The starting design is a nanobody that sits against a type II toxin-antitoxin system PemK/MazF family toxin from Planctomycetota, mainly through its CDR3 loop. All structures and binding outcomes described here come from computation, not from measurement.

Target sequence: MPSTTTCKTGDVVLVRFPFTDLTTHKRRPVLVVSPNEFSARHGDIVIVPLTSRAQGREFQLDKWREAGLINPTWLKALIATVAESLVEKRLGSLHPKDEGKVASVLGTLIEAKFIG

Starting nanobody: EVQLQASGGGLVQAGGSLRLSCAASGRTISEDSNAWFRQAPGKEREFVTAIRPNGNYISYTDSVKGRFTISRDNAKNTVYLEMNSLKPEDTAVYYCATSDEGWWTDTVEEDDFDYWGQGTQVTVSS

The predicted pose of the binder on its target:
Amino acid sequence: MPSTTTCKTGDVVLVRFPFTDLTTHKRRPVLVVSPNEFSARHGDIVIVPLTSRAQGREFQLDKWREAGLINPTWLKALIATVAESLVEKRLGSLHPKDEGKVASVLGTLIEAKFIG
Amino acid sequence: EVQLQASGGGLVQAGGSLRLSCAASGRTISEDSNAWFRQAPGKEREFVTAIRPNGNYISYTDSVKGRFTISRDNAKNTVYLEMNSLKPEDTAVYYCATSDEGWWTDTVEEDDFDYWGQGTQVTVSS
């Protein structure tokens, strides 16, 4: 069966993500952190949201321009699963120099004993 | 609850000026991107201008450059649109909008904004 995956691990994409009020729609940049086989199997992606609102320095992408972003950008300390169908556009890919920051952020969200 | 109250519209002769106001509650406008859009009769709503939280990065649609100025008064939590040298083509309902994340592409679009005011009518007579 051919793959229908349009996103890959490390992609920076815009999604339409409903907020708590559910009356507004906006495009939001997110980082895909799920393995490619996860999305092929489930039609979903696991993401870390991105923001232009300053967070701590440990959350700031050093190479946000190279990732296809037009604003200084921080990782949010959040993780979510969203349908891949919510992806509107691919902006680029996470630069390898920022991978350590992503790993560190994910490590703060998931208790170590639940990873293996 | 977030509310945006647009006001200041009216009837003005071509060449005249108006200042629109957008008073916000439930969010701090200095921390958001703020925008004005307009909808002329029989047309789709279109982008006019937007400003990022730092205040130094402002975008204008070409047809209003040099004539319109977006600004903010943070103490009053209010966004302004100063409109000068008005033309009949500027006749529209003007909407203010705000978003915590703003826009992320080369084009500012309606879908970049979360919260919208009710609009204020501007009518420019020849």

Residues are numbered sequentially along each chain, not by an antibody scheme. In CDR3, Trp104 lies against the target's Leu14, Pro29, Thr51, Ser52, Leu69 and Asn71, while Glu101 hydrogen-bonds to its Thr51 and Ser52. Around them, acidic binder residues pair with the target's Arg16, Lys26, Arg27 and Arg53. Each mutant is built on and compared with the baseline, the best design so far.

## Mutant D114A

The binder's Asp114, in CDR3, rests against the target's Lys26 and forms a salt bridge with it. With alanine there, the mutant comes out level in the prediction, and the baseline stays. Ala114 still touches Lys26, and the binder's Asp100 gains a salt bridge to the target's Arg28, which may offset the lost pair.

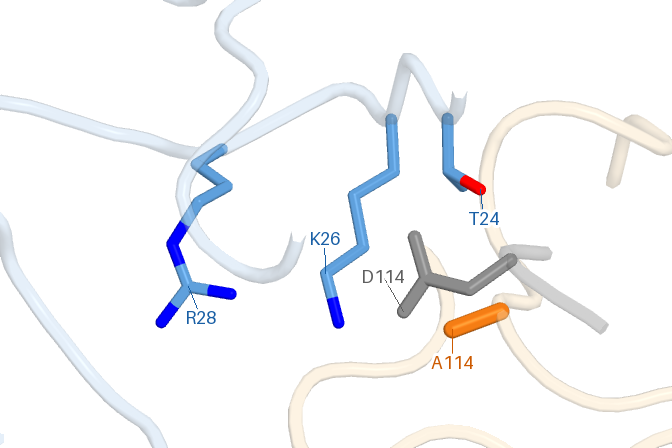
D114A near the target's Thr24, Lys26 and Arg28, with the old side chain gray, the new one orange and target residues blue. Each close-up shows one of several predicted models, with close polar atoms joined by dashes; the text counts only contacts that most of the models share.

## Mutant R27W

In CDR1, the binder's Arg27 lies close to a like charge, the target's Arg53. Exchanging it for tryptophan leaves the prediction about the same, and the mutation is dropped. Trp27 finds no lasting contact, and the repulsion it removes was probably weak.

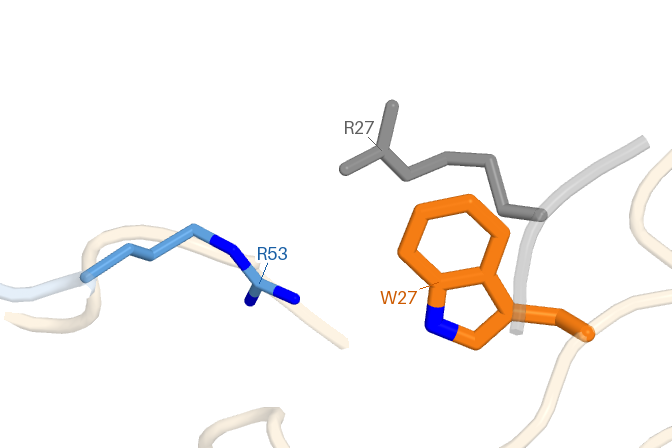
R27W with the target's Arg53.

## Mutant R52K

The binder's Arg52, in CDR2, lies against the target's Asn71 and hydrogen-bonds to it. The lysine mutant ties with the baseline in the prediction and is not kept. Lys52 only grazes the target's Ser52 and Asn71. The binder's Trp103 and Trp104 give up contacts with Asn71 and gain others with the target's Ile70 and Thr73, apparently an even trade.

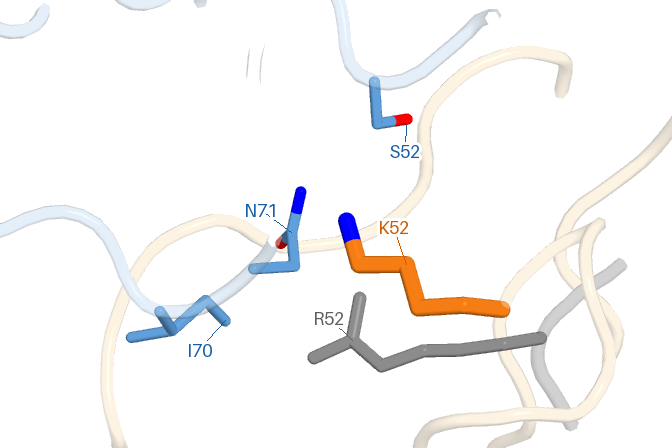
R52K beside the target's Ser52, Ile70 and Asn71.

## Mutant E101P

Proline replaces CDR3's Glu101, which touches the target's Lys26 and Thr51 and hydrogen-bonds to Thr51 and to both the side chain and backbone of Ser52. The mutant comes out far behind in the prediction and is discarded. It cannot be placed on the target with confidence, so its contacts are unknown. Proline lacks the carboxylate and also constrains the backbone, and either could be responsible.

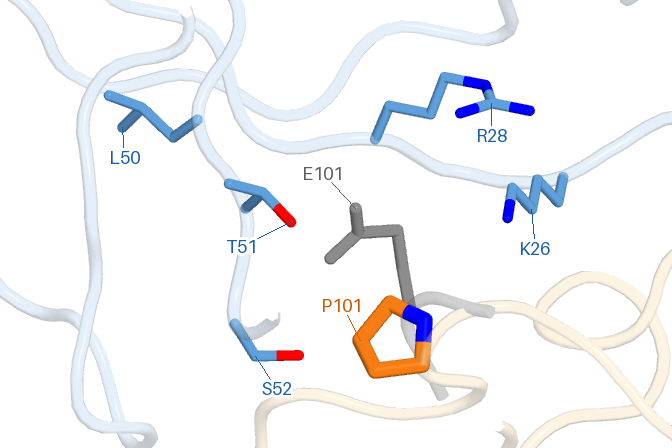
E101P laid onto the baseline's pose, with the target's Lys26, Arg28, Leu50, Thr51 and Ser52.

## Mutant T105D with Y115D

Two CDR3 residues become aspartate. Thr105 only brushes the target's Leu14, Arg27, Ile70, Lys89 and Leu91, and Tyr115 has no stable contact. The pair comes out ahead in the prediction and becomes the baseline.

Asp105 forms salt bridges with the target's Arg27 and Lys89, while Asp115 makes no steady contact. Nearby, the binder's Asp106 also pairs with Lys89, and the backbone of its Thr107 bonds to the target's Arg27. An acid between basic side chains is a plausible source of the gain, though neither mutation is tested alone.

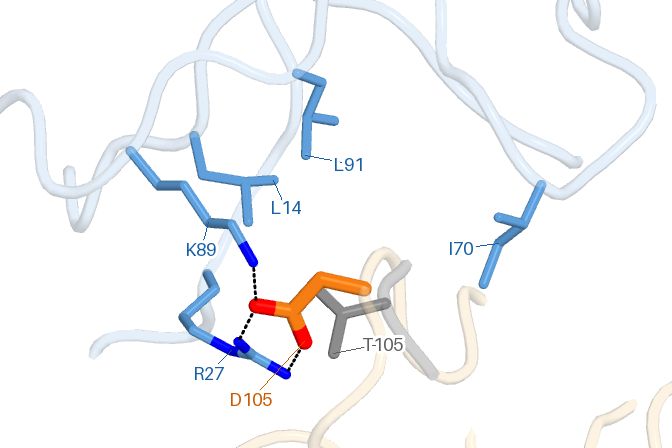
T105D among the target's Leu14, Arg27, Ile70, Lys89 and Leu91.

## Mutant D32H with D100T

Asp32 in CDR1 forms a salt bridge with the target's Arg53, and Asp100 in CDR3 touches that arginine while pairing with the target's Lys26. With histidine and threonine in their places, the prediction hardly moves, so neither is retained. Thr100 still touches Arg53, but both salt bridges disappear, as does the one from the binder's Glu31 to Arg53. These pairs seem to add little, perhaps because water competes for the charges.

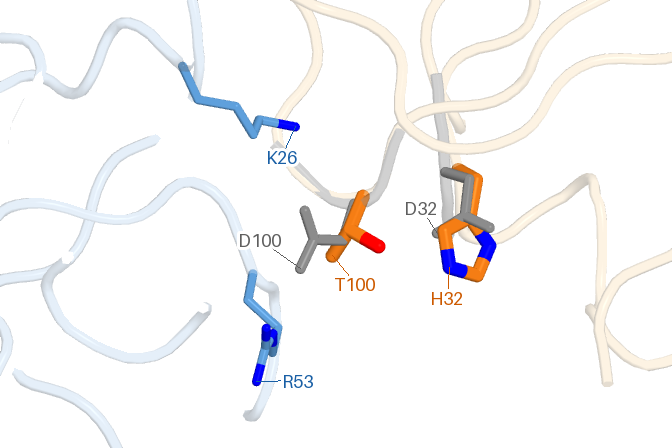
D32H and D100T with the target's Lys26 and Arg53.

## Mutant D106G with D114E

In CDR3, Asp106 pairs with the target's Lys89, and Asp114 with its Lys26. Changing them to glycine and glutamate brings a predicted draw, and the baseline stands. Glu114 keeps its salt bridge, Gly106 loses contact, and the binder's Glu109 approaches the like-charged Glu88 of the target. Asp106 may be dispensable because Asp105 already engages Lys89.

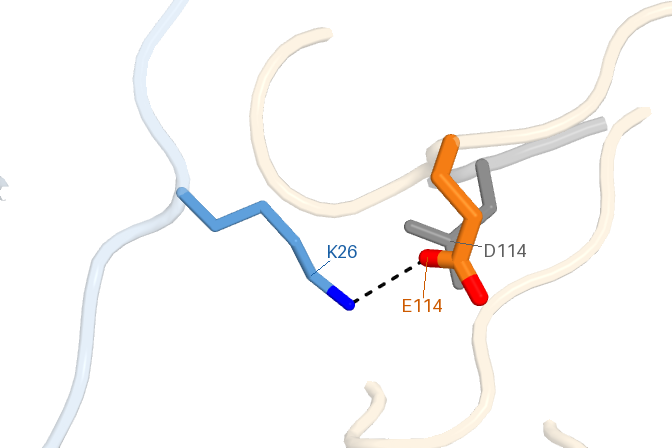
D114E with the target's Lys26.

## Mutant W103F

CDR3's Trp103 hydrogen-bonds through its backbone to the target's Asn71. Phenylalanine at this position comes out ahead in the prediction and is carried forward.

Phe103 settles against the target's Ile70, as does Tyr57 of CDR2. The binder's Arg52 and Ser99 gain hydrogen bonds to the target's Ser52 and Lys26, respectively, while its Glu31, Asp32 and Asp100 lose their contacts with the target's Arg53. The smaller ring probably fits the nonpolar isoleucine more comfortably.

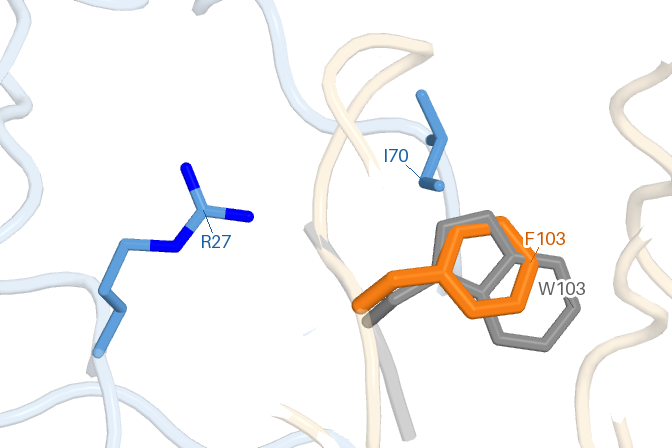
W103F beside the target's Arg27 and Ile70.

## Mutant R52S

The binder's Arg52 now hydrogen-bonds to the target's Ser52 and Asn71 and lies against Ile70 and Asn71. Shortening it to serine puts the mutant ahead in the prediction, making a new baseline.

The serine scarcely reaches Asn71. However, the backbone of the binder's Gly102 gains a bond to the target's Ser52, and its Glu31 and Asp32 pair with Arg53 again, although Trp104 loses a bond to the backbone of the target's Arg27. Since lysine made no difference earlier, removing a long, positive side chain may be what lets CDR3 settle.

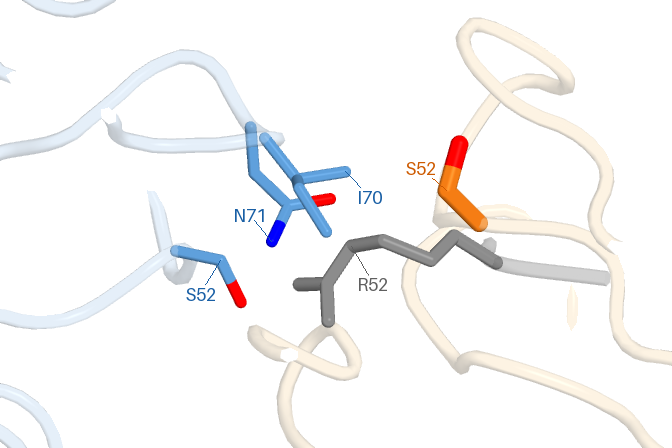
R52S with the target's Ser52, Ile70 and Asn71.

## Mutant W104Y

Tyrosine takes the place of CDR3's Trp104, which spans the target's Leu14, Pro29, Thr51, Ser52, Leu69 and Asn71. In the prediction the mutant falls far behind, and tryptophan stays. Tyr104 holds on to only Leu14 and Pro29, and the binder's Asp105 no longer lies against the target's Arg27. A single ring seems too small to cover this partly hydrophobic surface.

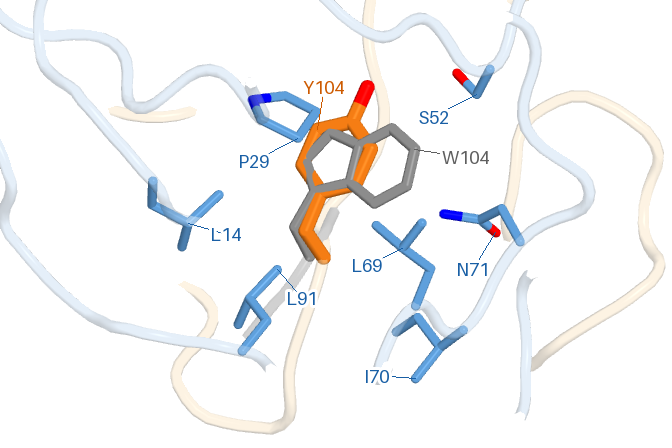
W104Y among the target's Leu14, Pro29, Ser52, Leu69, Ile70, Asn71 and Leu91.

## Mutant G102D

Gly102 in CDR3 bonds through its backbone to the target's Ser52. Aspartate here comes out far behind in the prediction and is rejected. Asp102 keeps that bond and presses against the target's Ser52 and Asn71, but the binder's Phe103 loses its packing with Ile70, and Asp105 its packing with the target's Arg27. The added side chain likely crowds the loop out of position.

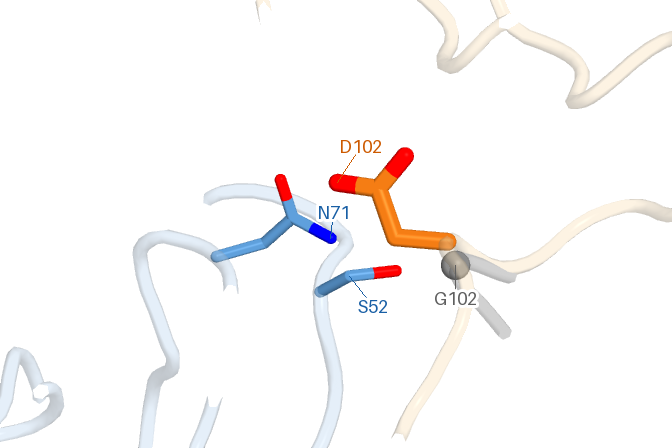
G102D with the target's Ser52 and Asn71.

## Mutant F103E

The binder's Phe103, which rests on the target's Ile70 and bonds through its backbone to Asn71, becomes glutamate. The prediction places this mutant far behind, so phenylalanine remains. Glu103 preserves both contacts, although the binder's Trp104 slips from Asn71 and Asp105 packs less against the target's Arg27. A charge beside isoleucine probably sheds water without gaining a partner, a cost that neither aromatic residue pays.

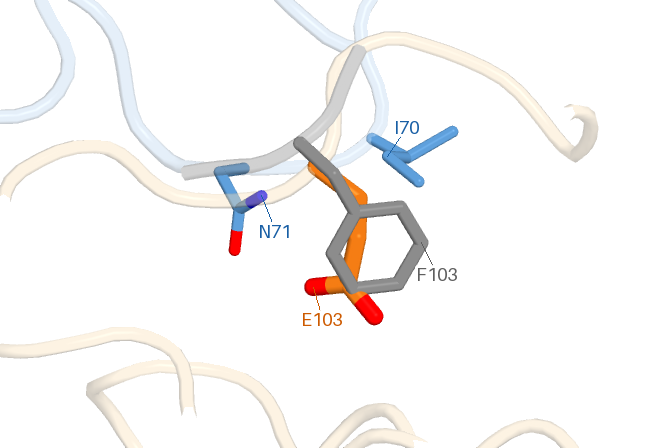
F103E with the target's Ile70 and Asn71.

## Mutant P53H

Pro53 in CDR2 lightly touches the target's Ser52 and Asn71. The histidine mutant comes out behind in the prediction and is set aside. His53 makes fuller contact with both residues, so the contacts alone do not explain the loss. Proline may help hold CDR2 in shape.

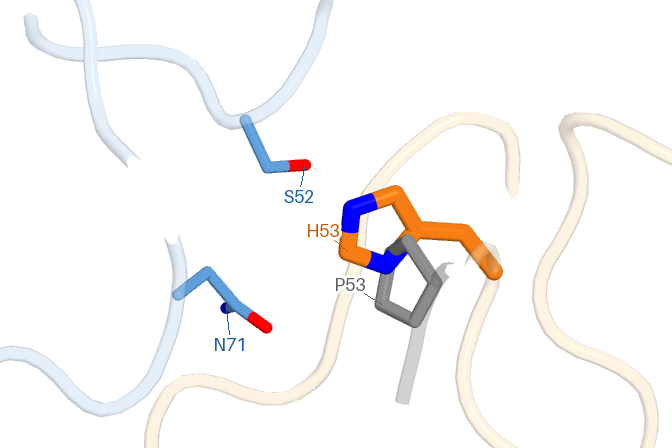
P53H with the target's Ser52 and Asn71.

## Mutant D32N with T107N

Asparagine replaces both CDR1's Asp32, paired with the target's Arg53, and CDR3's Thr107, whose backbone bonds to the target's Arg27. Together they come out ahead in the prediction, and both enter the baseline.

Asn107 keeps the backbone bond, while Asn32 has no lasting contact. The binder's Asp100 moves against Arg53 and loses its salt bridge to Lys26, Glu31 loses its own to Arg53, and Asp105 packs less against the target's Arg27. These shifts do not account for the gain, and neither mutation can be credited alone.

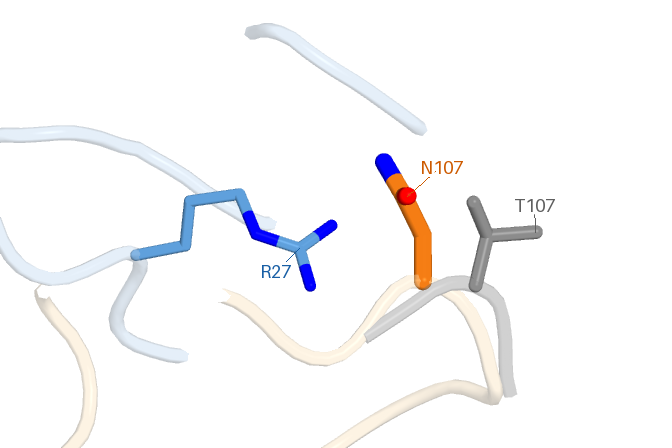
T107N with the target's Arg27.

## Mutant D111S

CDR3's Asp111, originally paired with the target's Arg16, by now only skims its His25 and Lys26. Serine comes out even in the prediction and is not adopted. Ser111 stays in loose touch with Arg16, His25 and Lys26, suggesting that this position needs no charge.

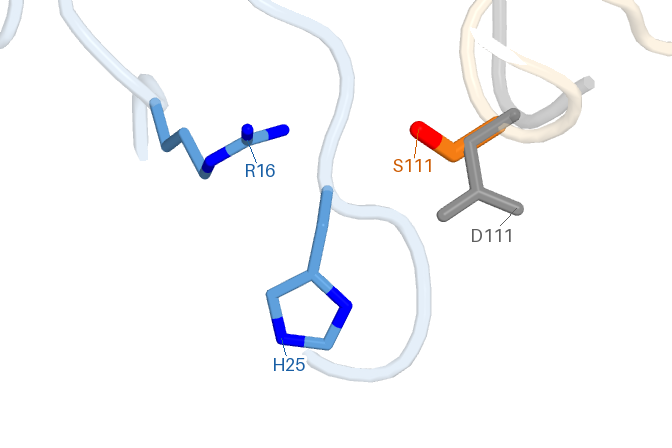
D111S near the target's Arg16 and His25.

## Mutant P53L

Leucine replaces CDR2's Pro53, still in light contact with the target's Ser52 and Asn71. This mutant ends up behind in the prediction, and proline stays. Leu53 only grazes the target's Ser52, Arg53 and Asn71, and a backbone bond to that serine passes from the binder's Gly102 to Glu101. Since histidine also trails, proline's compactness or rigidity probably matters.

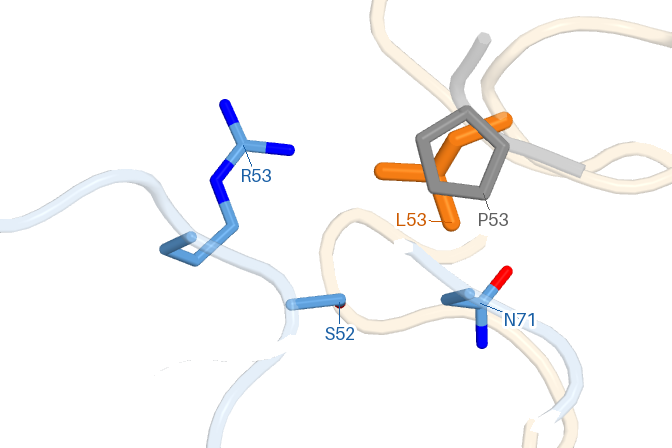
P53L with the target's Ser52, Arg53 and Asn71.

## The final design

The best design carries D32N, R52S, W103F, T105D, T107N and Y115D. It comes out far ahead of the start in the prediction, and its interface is modelled with confidence.

Final nanobody: EVQLQASGGGLVQAGGSLRLSCAASGRTISENSNAWFRQAPGKEREFVTAISPNGNYISYTDSVKGRFTISRDNAKNTVYLEMNSLKPEDTAVYYCATSDEGFWDDNVEEDDFDDWGQGTQVTVSS

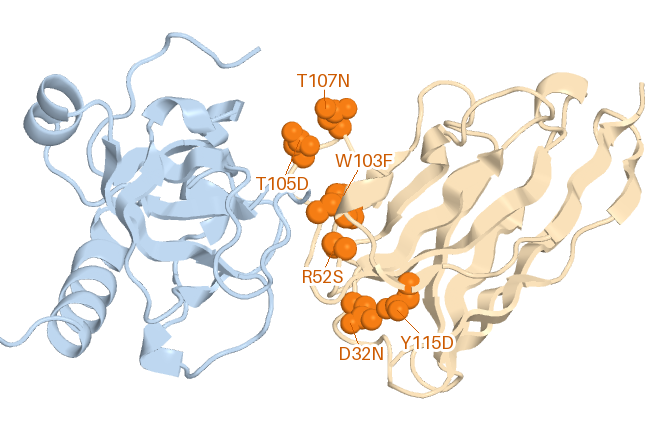
The final complex, with the target pale blue, the binder pale orange and side chains that differ from the start as orange spheres.

The predictions favor an interface centred on binder positions 101 to 105. Glu101 supplies hydrogen bonds to the target's Thr51 and Ser52, and Gly102 lets the backbone approach that serine. Position 103 prefers a modest aromatic ring on the target's Ile70, supported by the binder's Tyr57, and position 104 needs tryptophan's breadth across the patch around the target's Leu14, Pro29 and Leu69. An acid at 105 suits the target's Arg27 and Lys89, though its benefit is seen only together with Y115D. In CDR2, a small serine at 52 and proline at 53 are preferred.

Outer salt bridges from binder positions 32, 100, 106 and 114 appear negotiable, so the target's basic surface does not reward every added acid. In the binder, the predictions argue against proline at 101, an acid at 102 or 103, a smaller ring at 104 and bulkier replacements for Pro53.